The target is a helix-turn-helix transcriptional regulator.

Target sequence: MADEINEIGDRLRWIREARQMNQATFCRLVKIEQQAWNNYERGTRRISLDQALKVCAKTGASLDFIYRGISSALPHDLAMAIEEQQRKGARRR

Starting binder sequence: EPSVTFEVEVDPKYLEEGKEVPIDKVLFNEENLKKAGITILKLFVKRGYLDIAFETKDGKKYLFSILKEDLEESGKVVQTSSISNLVPYDPDEQ

Structure prediction before any mutation:
Amino acid sequence: MADEINEIGDRLRWIREARQMNQATFCRLVKIEQQAWNNYERGTRRISLDQALKVCAKTGASLDFIYRGISSALPHDLAMAIEEQQRKGARRR
Amino acid sequence: EPSVTFEVEVDPKYLEEGKEVPIDKVLFNEENLKKAGITILKLFVKRGYLDIAFETKDGKKYLFSILKEDLEESGKVVQTSSISNLVPYDPDEQ
């Protein structure tokens, strides 16, 4: 459970970092309050479906990627940018 | 819906992972905190966030979290949140 929520948070962070945005800018784009987003990225709260759909609508991310880590439905450019952020993030946390 | 706003400025050298941050090293808007009935309880850095533990007039305690990277990038962060989006703070759990 905690590992799942942390993995979801990592994928949310990778989506944001793929767009090269800090949290404040990203939260304005997807219309999620920053403290809620902090909780999602940090893994202290699981992102709800309604909030995840806001991310998908603005970024092209898929629910399968956010919740399950499945990249097959991602647009190619987004998938490549996220893969780059995964490589960078795997060294440190 | 009730909300809280924090204006936070701090020298990043005080933002050491796993450490408590002395309250006097962080600049807040004290007038606005007083008007809102907010008392700062404790500041600490955990997993890349500055956590601000605070108490509202009704005695309830919460964490307001600011990404350390944002403080390093901007120098000053102003952020508002609905209380419902905040994690409760339990001093006994840390």

All structures and binding outcomes described here come from computation, and none has been measured experimentally.

## Trial 1

With Ser65Pro/Gln79Met, the binder is predicted to bind more weakly than the starting design, which remains the baseline. Binder Ser65, in strand 4, hydrogen-bonds to target Arg42 and, through its backbone, to target Gln35 and Asn38. Binder Gln79, in strand 5, also bonds to target Gln35. Proline lacks a backbone NH and methionine lacks the side-chain amide, so either could disturb this polar network. The variant cannot be placed reliably on the target, leaving its contacts unknown.

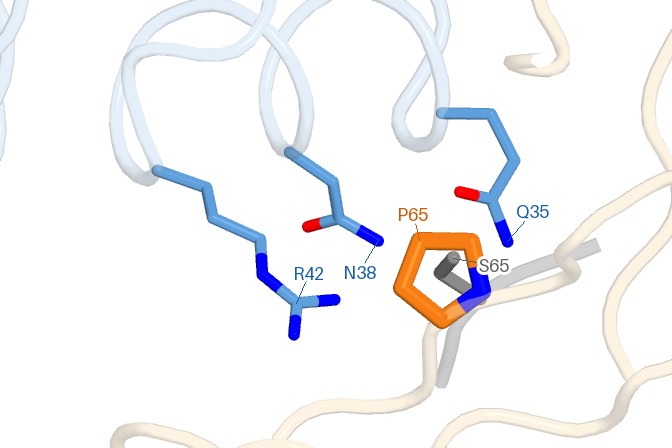
Binder Ser65Pro beside target Gln35, Asn38 and Arg42, with the old side chain in gray, the new one in orange and target residues in blue. Throughout, dashed lines are the polar contacts of just the one model drawn; some don't hold up in repeat predictions, and the text doesn't count them.

## Trial 2

Computed binding goes down with Phe64Ser/Leu86Lys. In the baseline, binder Phe64 in strand 4 and Leu86 in the C-terminal loop both rest against target Gln35, and the Leu86 backbone bonds to target Arg45. No dependable model of the new complex emerges. Replacing two hydrophobic neighbours of that glutamine, one with a charged residue, may loosen the packing around it.

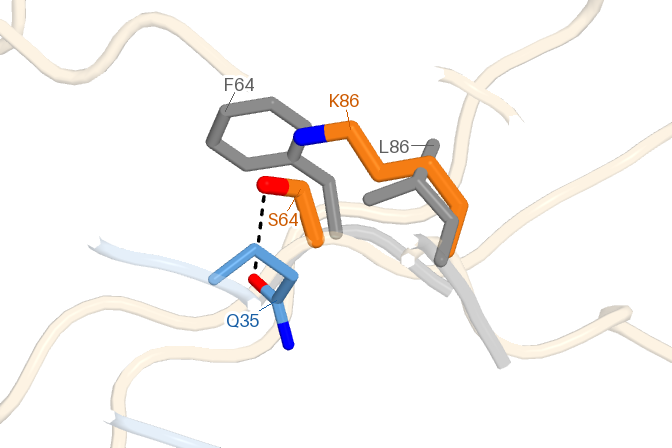
Binder Phe64Ser/Leu86Lys, shown with target Gln35.

## Trial 3

The Leu67Pro/Asn85Asp variant is predicted to bind more weakly. Binder Leu67, in strand 4, lies against target Gln23, while the loop residue Asn85 hydrogen-bonds to target Glu33, touches Ala36 and reaches Asn39 through its own backbone. Aspartate could turn the bond with target Glu33 into charge repulsion, and proline could distort the strand. Both are inferences, since the variant's position on the target is uncertain.

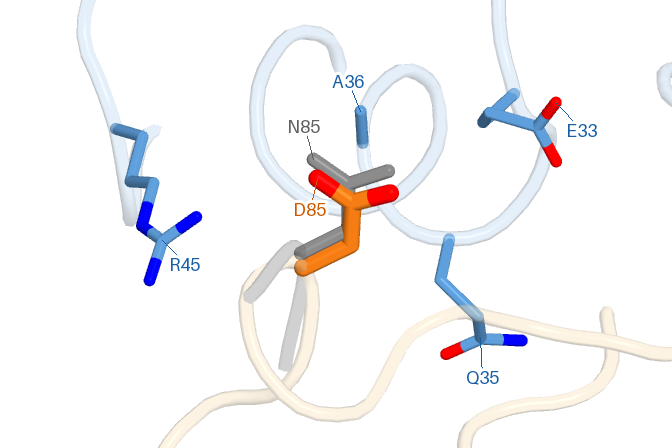
Binder Asn85Asp among target Glu33, Gln35, Ala36 and Arg45.

## Trial 4

Phe64Leu/Leu86Met leaves computed binding essentially unchanged and is not carried forward. Both new side chains still lie against target Gln35, and binder Gln79 joins them. The binder loses two hydrogen bonds, from the backbone of position 86 to target Arg45 and from the Ser82 side chain to target Glu33. These two positions appear to tolerate other hydrophobic residues without net benefit.

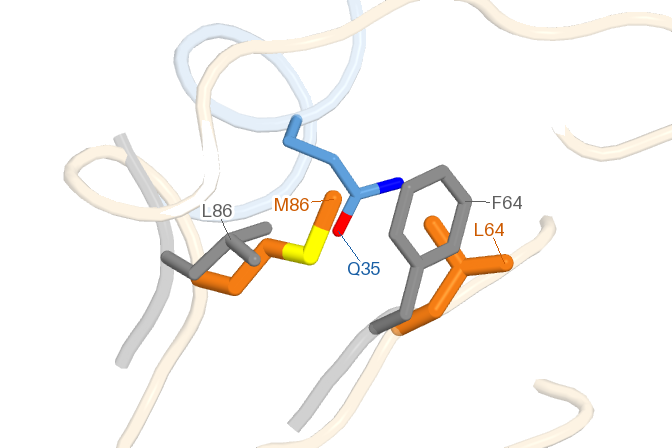
Binder Phe64Leu/Leu86Met next to target Gln35.

## Trial 5

Computed binding goes up with Phe64Ser/Glu73Lys, and both mutations enter the baseline. Binder Ser64 hydrogen-bonds to target Gln35, giving this polar residue a polar partner in place of an aromatic ring. In helix 2, binder Glu73 only grazes target Asn22, and its replacement has no consistent contact.

Elsewhere, binder Tyr49 gains hydrogen bonds to target Asn38 and Glu41, and binder Asp70 settles against target Gln23. Bonds from binder Asp70, Gln79 and Leu86 to target Gln34, Gln35 and Arg45, respectively, are lost. Neither mutation can be credited alone, although the result makes Leu86Lys the likelier liability in trial 2.

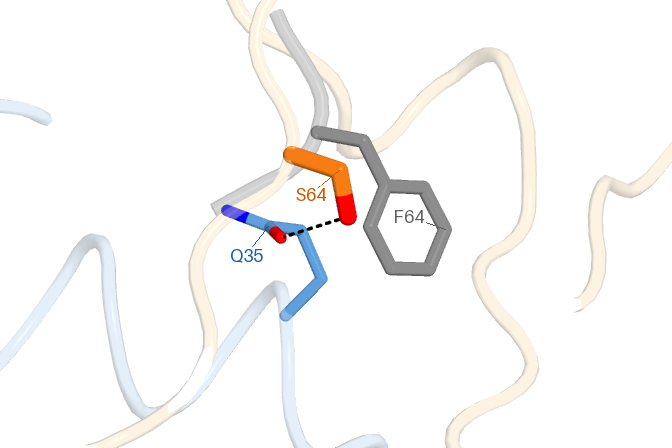
Binder Phe64Ser with target Gln35.

## Trial 6

Adding Leu67Phe/Ser84Ala gives a design predicted to bind more weakly than the new baseline. Binder Phe67 keeps leucine's contact with target Gln23 and extends to Arg16, while binder Ala84 preserves the loop's backbone bond to target Arg45. However, binder Asp70 no longer rests against target Asn22. The larger ring may crowd this edge of the interface, so an added contact need not be a gain.

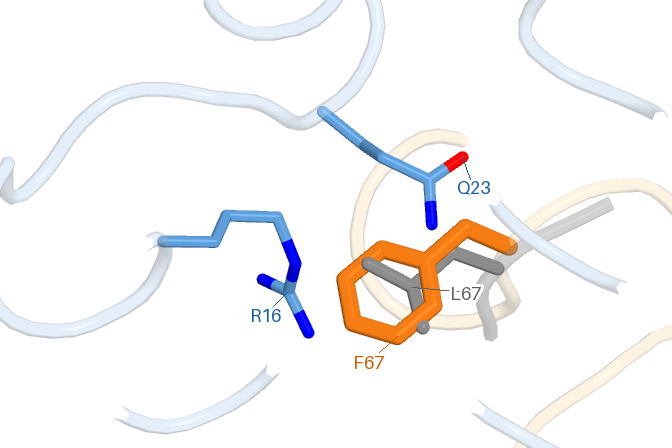
Binder Leu67Phe near target Arg16 and Gln23.

## Trial 7

With Arg47Ser/Asp70Ala, computed binding goes down. Binder Asp70, in helix 2, sits against target Asn22 and Gln23 and hydrogen-bonds to the Gln23 backbone. Alanine's methyl group cannot accept that bond, and Ala70 makes no lasting contact. The binder's loop residue Arg47 only brushes target Arg93, and Ser47 has no regular partner. Loss of the aspartate is the more visible explanation, though it is not tested separately.

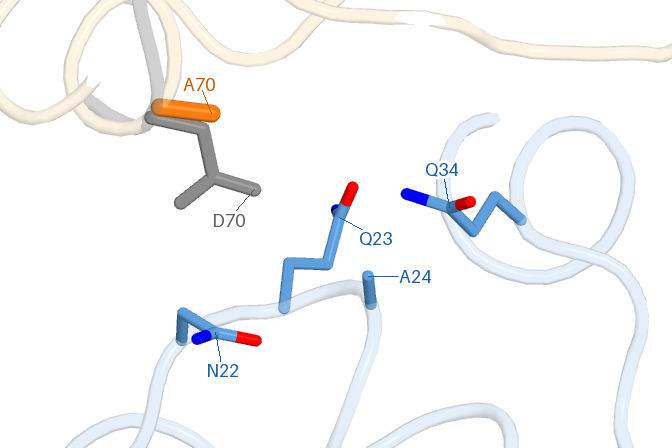
Binder Asp70Ala alongside target Asn22, Gln23, Ala24 and Gln34.

## Trial 8

Tyr49Gln/Ser81Asn is predicted to bind far more weakly. Binder Tyr49, in strand 3, hydrogen-bonds to target Gln23, Asn38 and Glu41 and lies against Asn38 and Arg42. Binder Ser81, in strand 5, touches target Gln35. The variant finds no convincing binding arrangement. Glutamine probably cannot replace tyrosine's combination of a broad ring and a hydroxyl group, and the larger residue at position 81 may also contribute.

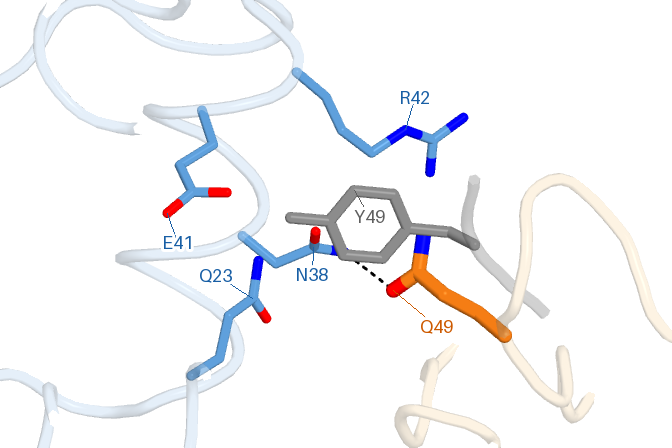
Binder Tyr49Gln with target Gln23, Asn38, Glu41 and Arg42.

## Trial 9

Computed binding goes down sharply with Asp51Asn/Asp70Glu. Binder Asp51, in strand 3, forms a salt bridge with target Arg42, which neutral asparagine reduces to a hydrogen bond. Binder Glu70 keeps the bond to the target Gln23 backbone but loses aspartate's close fit against Asn22 and Gln23. Bonds from the binder's Lys46 backbone to target Arg42 and from binder Gln79 to target Gln34 also disappear, while binder Ser65 gains one to target Gln35. Both mutations are conservative, suggesting that charge at position 51, length at position 70, or both matter greatly.

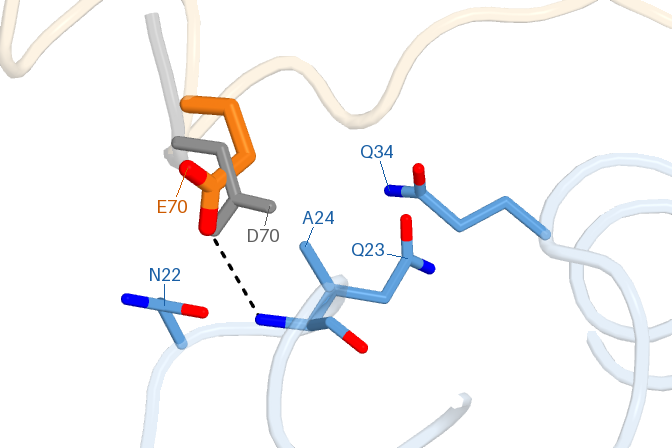
Binder Asp70Glu beside target Asn22, Gln23, Ala24 and Gln34.

## Trial 10

The design carrying Ser64Asn/Ser84Pro is predicted to bind much more weakly. In the baseline, binder Ser64 bonds to target Gln35, and the backbone of binder Ser84 bonds to target Arg45. The new complex is too uncertain to assign contacts. Alanine retains the backbone bond in trial 6, whereas proline removes the NH and restricts the loop's shape, making it a plausible cause. An effect of Asn64 cannot be excluded.

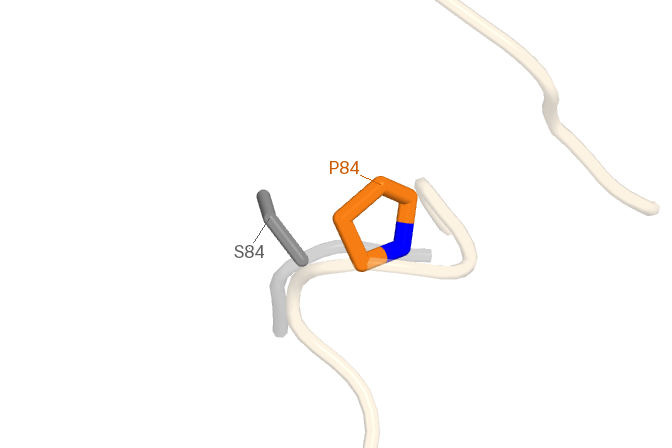
Binder Ser84Pro, with the variant superimposed on the earlier design's pose and no target residue near enough to draw.

## Trial 11

Ser64Gly/Leu67Gly is predicted to bind far more tightly and becomes the baseline. The two strand 4 positions give up a hydrogen bond to target Gln35 and packing against target Gln23, respectively, and both glycines make only glancing contact.

The gains appear elsewhere. Binder Arg47 bonds to the backbone of target Asn6, and binder Lys46 trades its backbone bond to target Arg42 for packing against it, despite their like charges. Bonds from binder Tyr49 to target Gln23 and from binder Ser65 to target Arg42 are lost. Removing side chains may let the sheet seat differently, but the contacts alone do not explain so large a change, and neither glycine is tested alone.

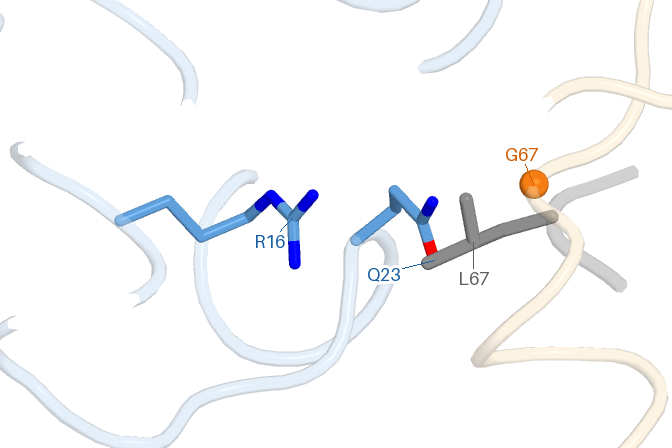
Binder Leu67Gly, shown with target Arg16 and Gln23.

## Trial 12

Computed binding goes down steeply with Gly67Ala/Val87Ala. Binder Ala67 restores packing against target Gln23, while shortening the loop residue Val87 removes its contact with target Arg45. Binder Lys46 reverts to its backbone bond with target Arg42, and binder Arg47 loses its bond to target Asn6. New bonds from binder Ser65 to target Asn38 and from binder Glu69 to target Gln23 do not compensate. This partial reversal of trial 11 suggests that even a methyl group at position 67 alters the fit, although the missing valine may matter as much.

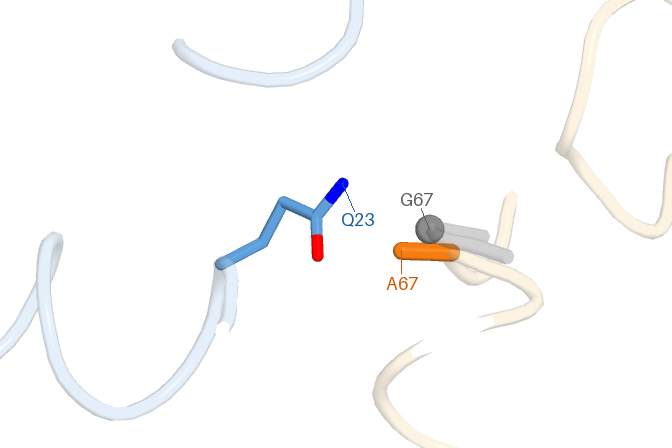
Binder Gly67Ala next to target Gln23.

## Trial 13

With Phe44Trp/Gln79Asn, the binder is predicted to bind far more weakly. Binder Phe44, in strand 2, has only marginal contact with target Arg42, and tryptophan makes no persistent contact. Binder Gln79 lies against target Gln34, whereas the shorter asparagine merely skims Gln35. Further along strand 5, binder Ser81 loses its bond to target Gln35 and binder Ser82 its backbone bond to target Glu33; binder Glu69 meanwhile gains one to target Gln23. Shortening residue 79 may unsettle the strand, though tryptophan's bulk could also act indirectly.

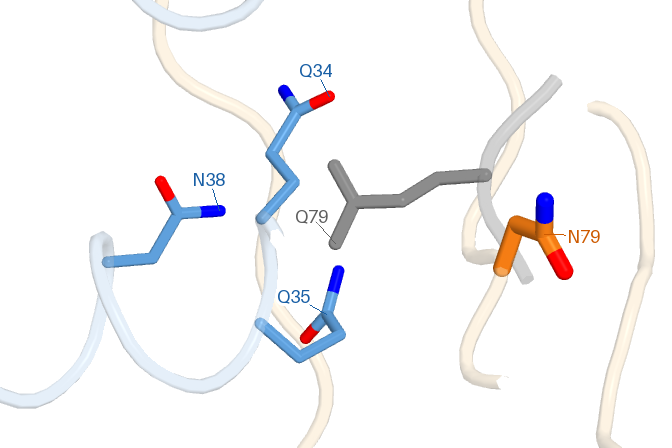
Binder Gln79Asn near target Gln34, Gln35 and Asn38.

## Trial 14

Arg47Asn/Asn85Leu sends computed binding far down. In this baseline, binder Arg47 is extensively engaged, forming a salt bridge with target Asp10 and bonding to the backbones of Asn6, Glu41 and Arg42. Binder Asn85 bonds to target Glu33 and Asn39 and nestles against Gln35 and Ala36. Asparagine lacks arginine's reach and charge, and leucine's side chain cannot hydrogen-bond. Either loss could be responsible, and the variant yields no trustworthy complex to distinguish them.

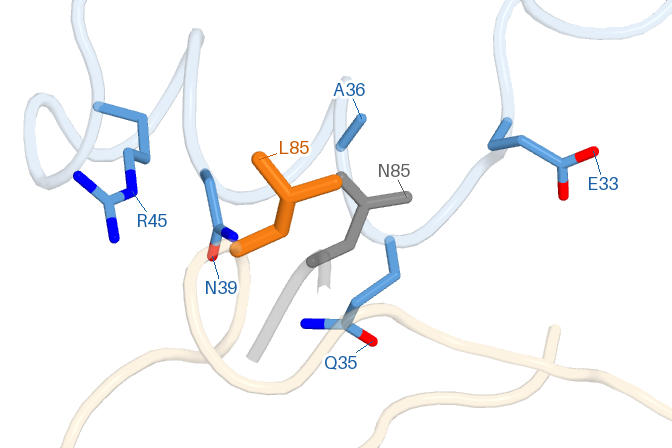
Binder Asn85Leu among target Glu33, Gln35, Ala36, Asn39 and Arg45.

## Trial 15

The Ser65Pro/Lys73Glu variant is predicted to bind more weakly. Binder Pro65 keeps a backbone bond to target Asn38 and presses against Asn38, Asn39 and Arg42, but loses serine's bonds to Gln35. Binder Lys73 touches target Asn22 in this baseline, and Glu73 hydrogen-bonds to it, while binder Asp70 goes from bonding to that asparagine to simply touching it.

Binder Gln79 exchanges contact with target Gln34 for a bond to Asn38, binder Glu69 gains a bond to target Gln23, and binder Ser81 loses its bond to target Gln35. The thinner network around Gln35 plausibly outweighs the additions.

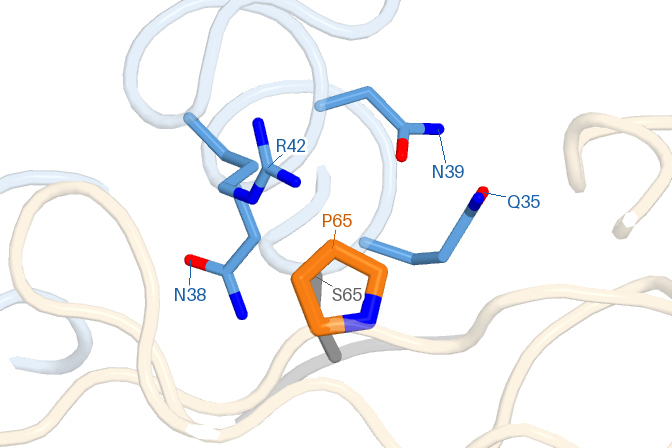
Binder Ser65Pro with target Gln35, Asn38, Asn39 and Arg42.

## Trial 16

Computed binding goes down by a large margin with Tyr49Ser/Asp51Ile. Binder Tyr49 spans target Gln23, Asn38, Glu41 and Arg42, hydrogen-bonding to Asn38 and Glu41, while binder Asp51 pairs with the charge of target Arg42. Serine is probably too small to cover this surface, and isoleucine cannot form a salt bridge. No reliable placement is obtained for the variant, but the outcome agrees with trials 8 and 9, which each alter one of these positions.

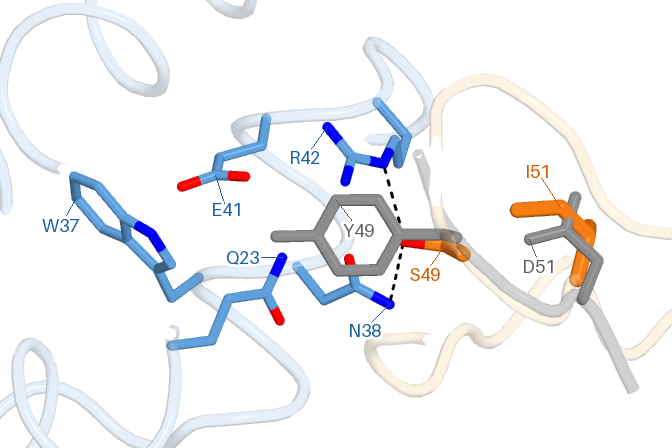
Binder Tyr49Ser/Asp51Ile alongside target Gln23, Trp37, Asn38, Glu41 and Arg42.

## Final design

The best design overall comes from trial 11. It differs from the starting binder by Phe64Gly/Leu67Gly/Glu73Lys and is predicted to bind far more tightly, with a confidently modelled interface.

Final binder sequence: EPSVTFEVEVDPKYLEEGKEVPIDKVLFNEENLKKAGITILKLFVKRGYLDIAFETKDGKKYLGSIGKEDLEKSGKVVQTSSISNLVPYDPDEQ

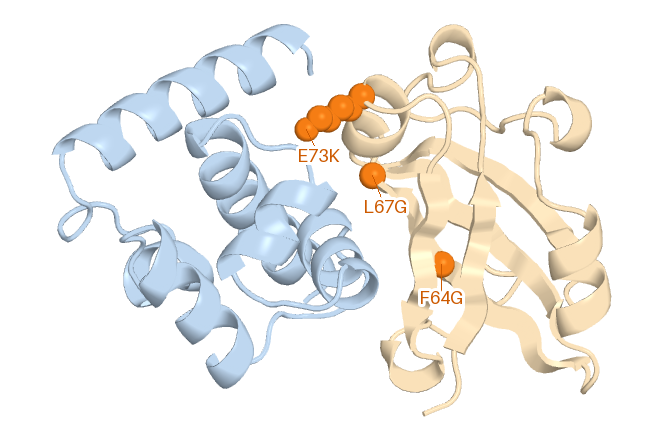
The final complex, with the target in pale blue, the binder in pale orange and the side chains that differ from the start as orange spheres.

## What the predictions favor

The predictions favor a largely polar binding face, although the paired mutations make each residue's role an inference. Around target Arg42, they favor an aromatic residue able to hydrogen-bond at binder position 49 (Tyr), a negative charge at 51 (Asp) and a long, positive side chain at 47 (Arg) that also reaches target Asp10. A short acidic residue at binder position 70 (Asp) suits the target's Asn22 to Ala24 segment.

Along target Glu33 to Asn39, the preferred binder residues are the hydrogen-bonding Ser65, Ser81 and Asn85, supported by the unvaried Ser82, with glutamine's reach at position 79. Target Arg45 is held by the backbones of binder residues 84 and 86 and by contact with Val87, and a hydrophobic side chain suits position 86.

At binder positions 64 and 67, the predictions favor minimal bulk, with paired glycines faring best. They disfavor proline at 65, 67 or 84, a charge at 85 or 86, and changes that strip away the partners of target Arg42.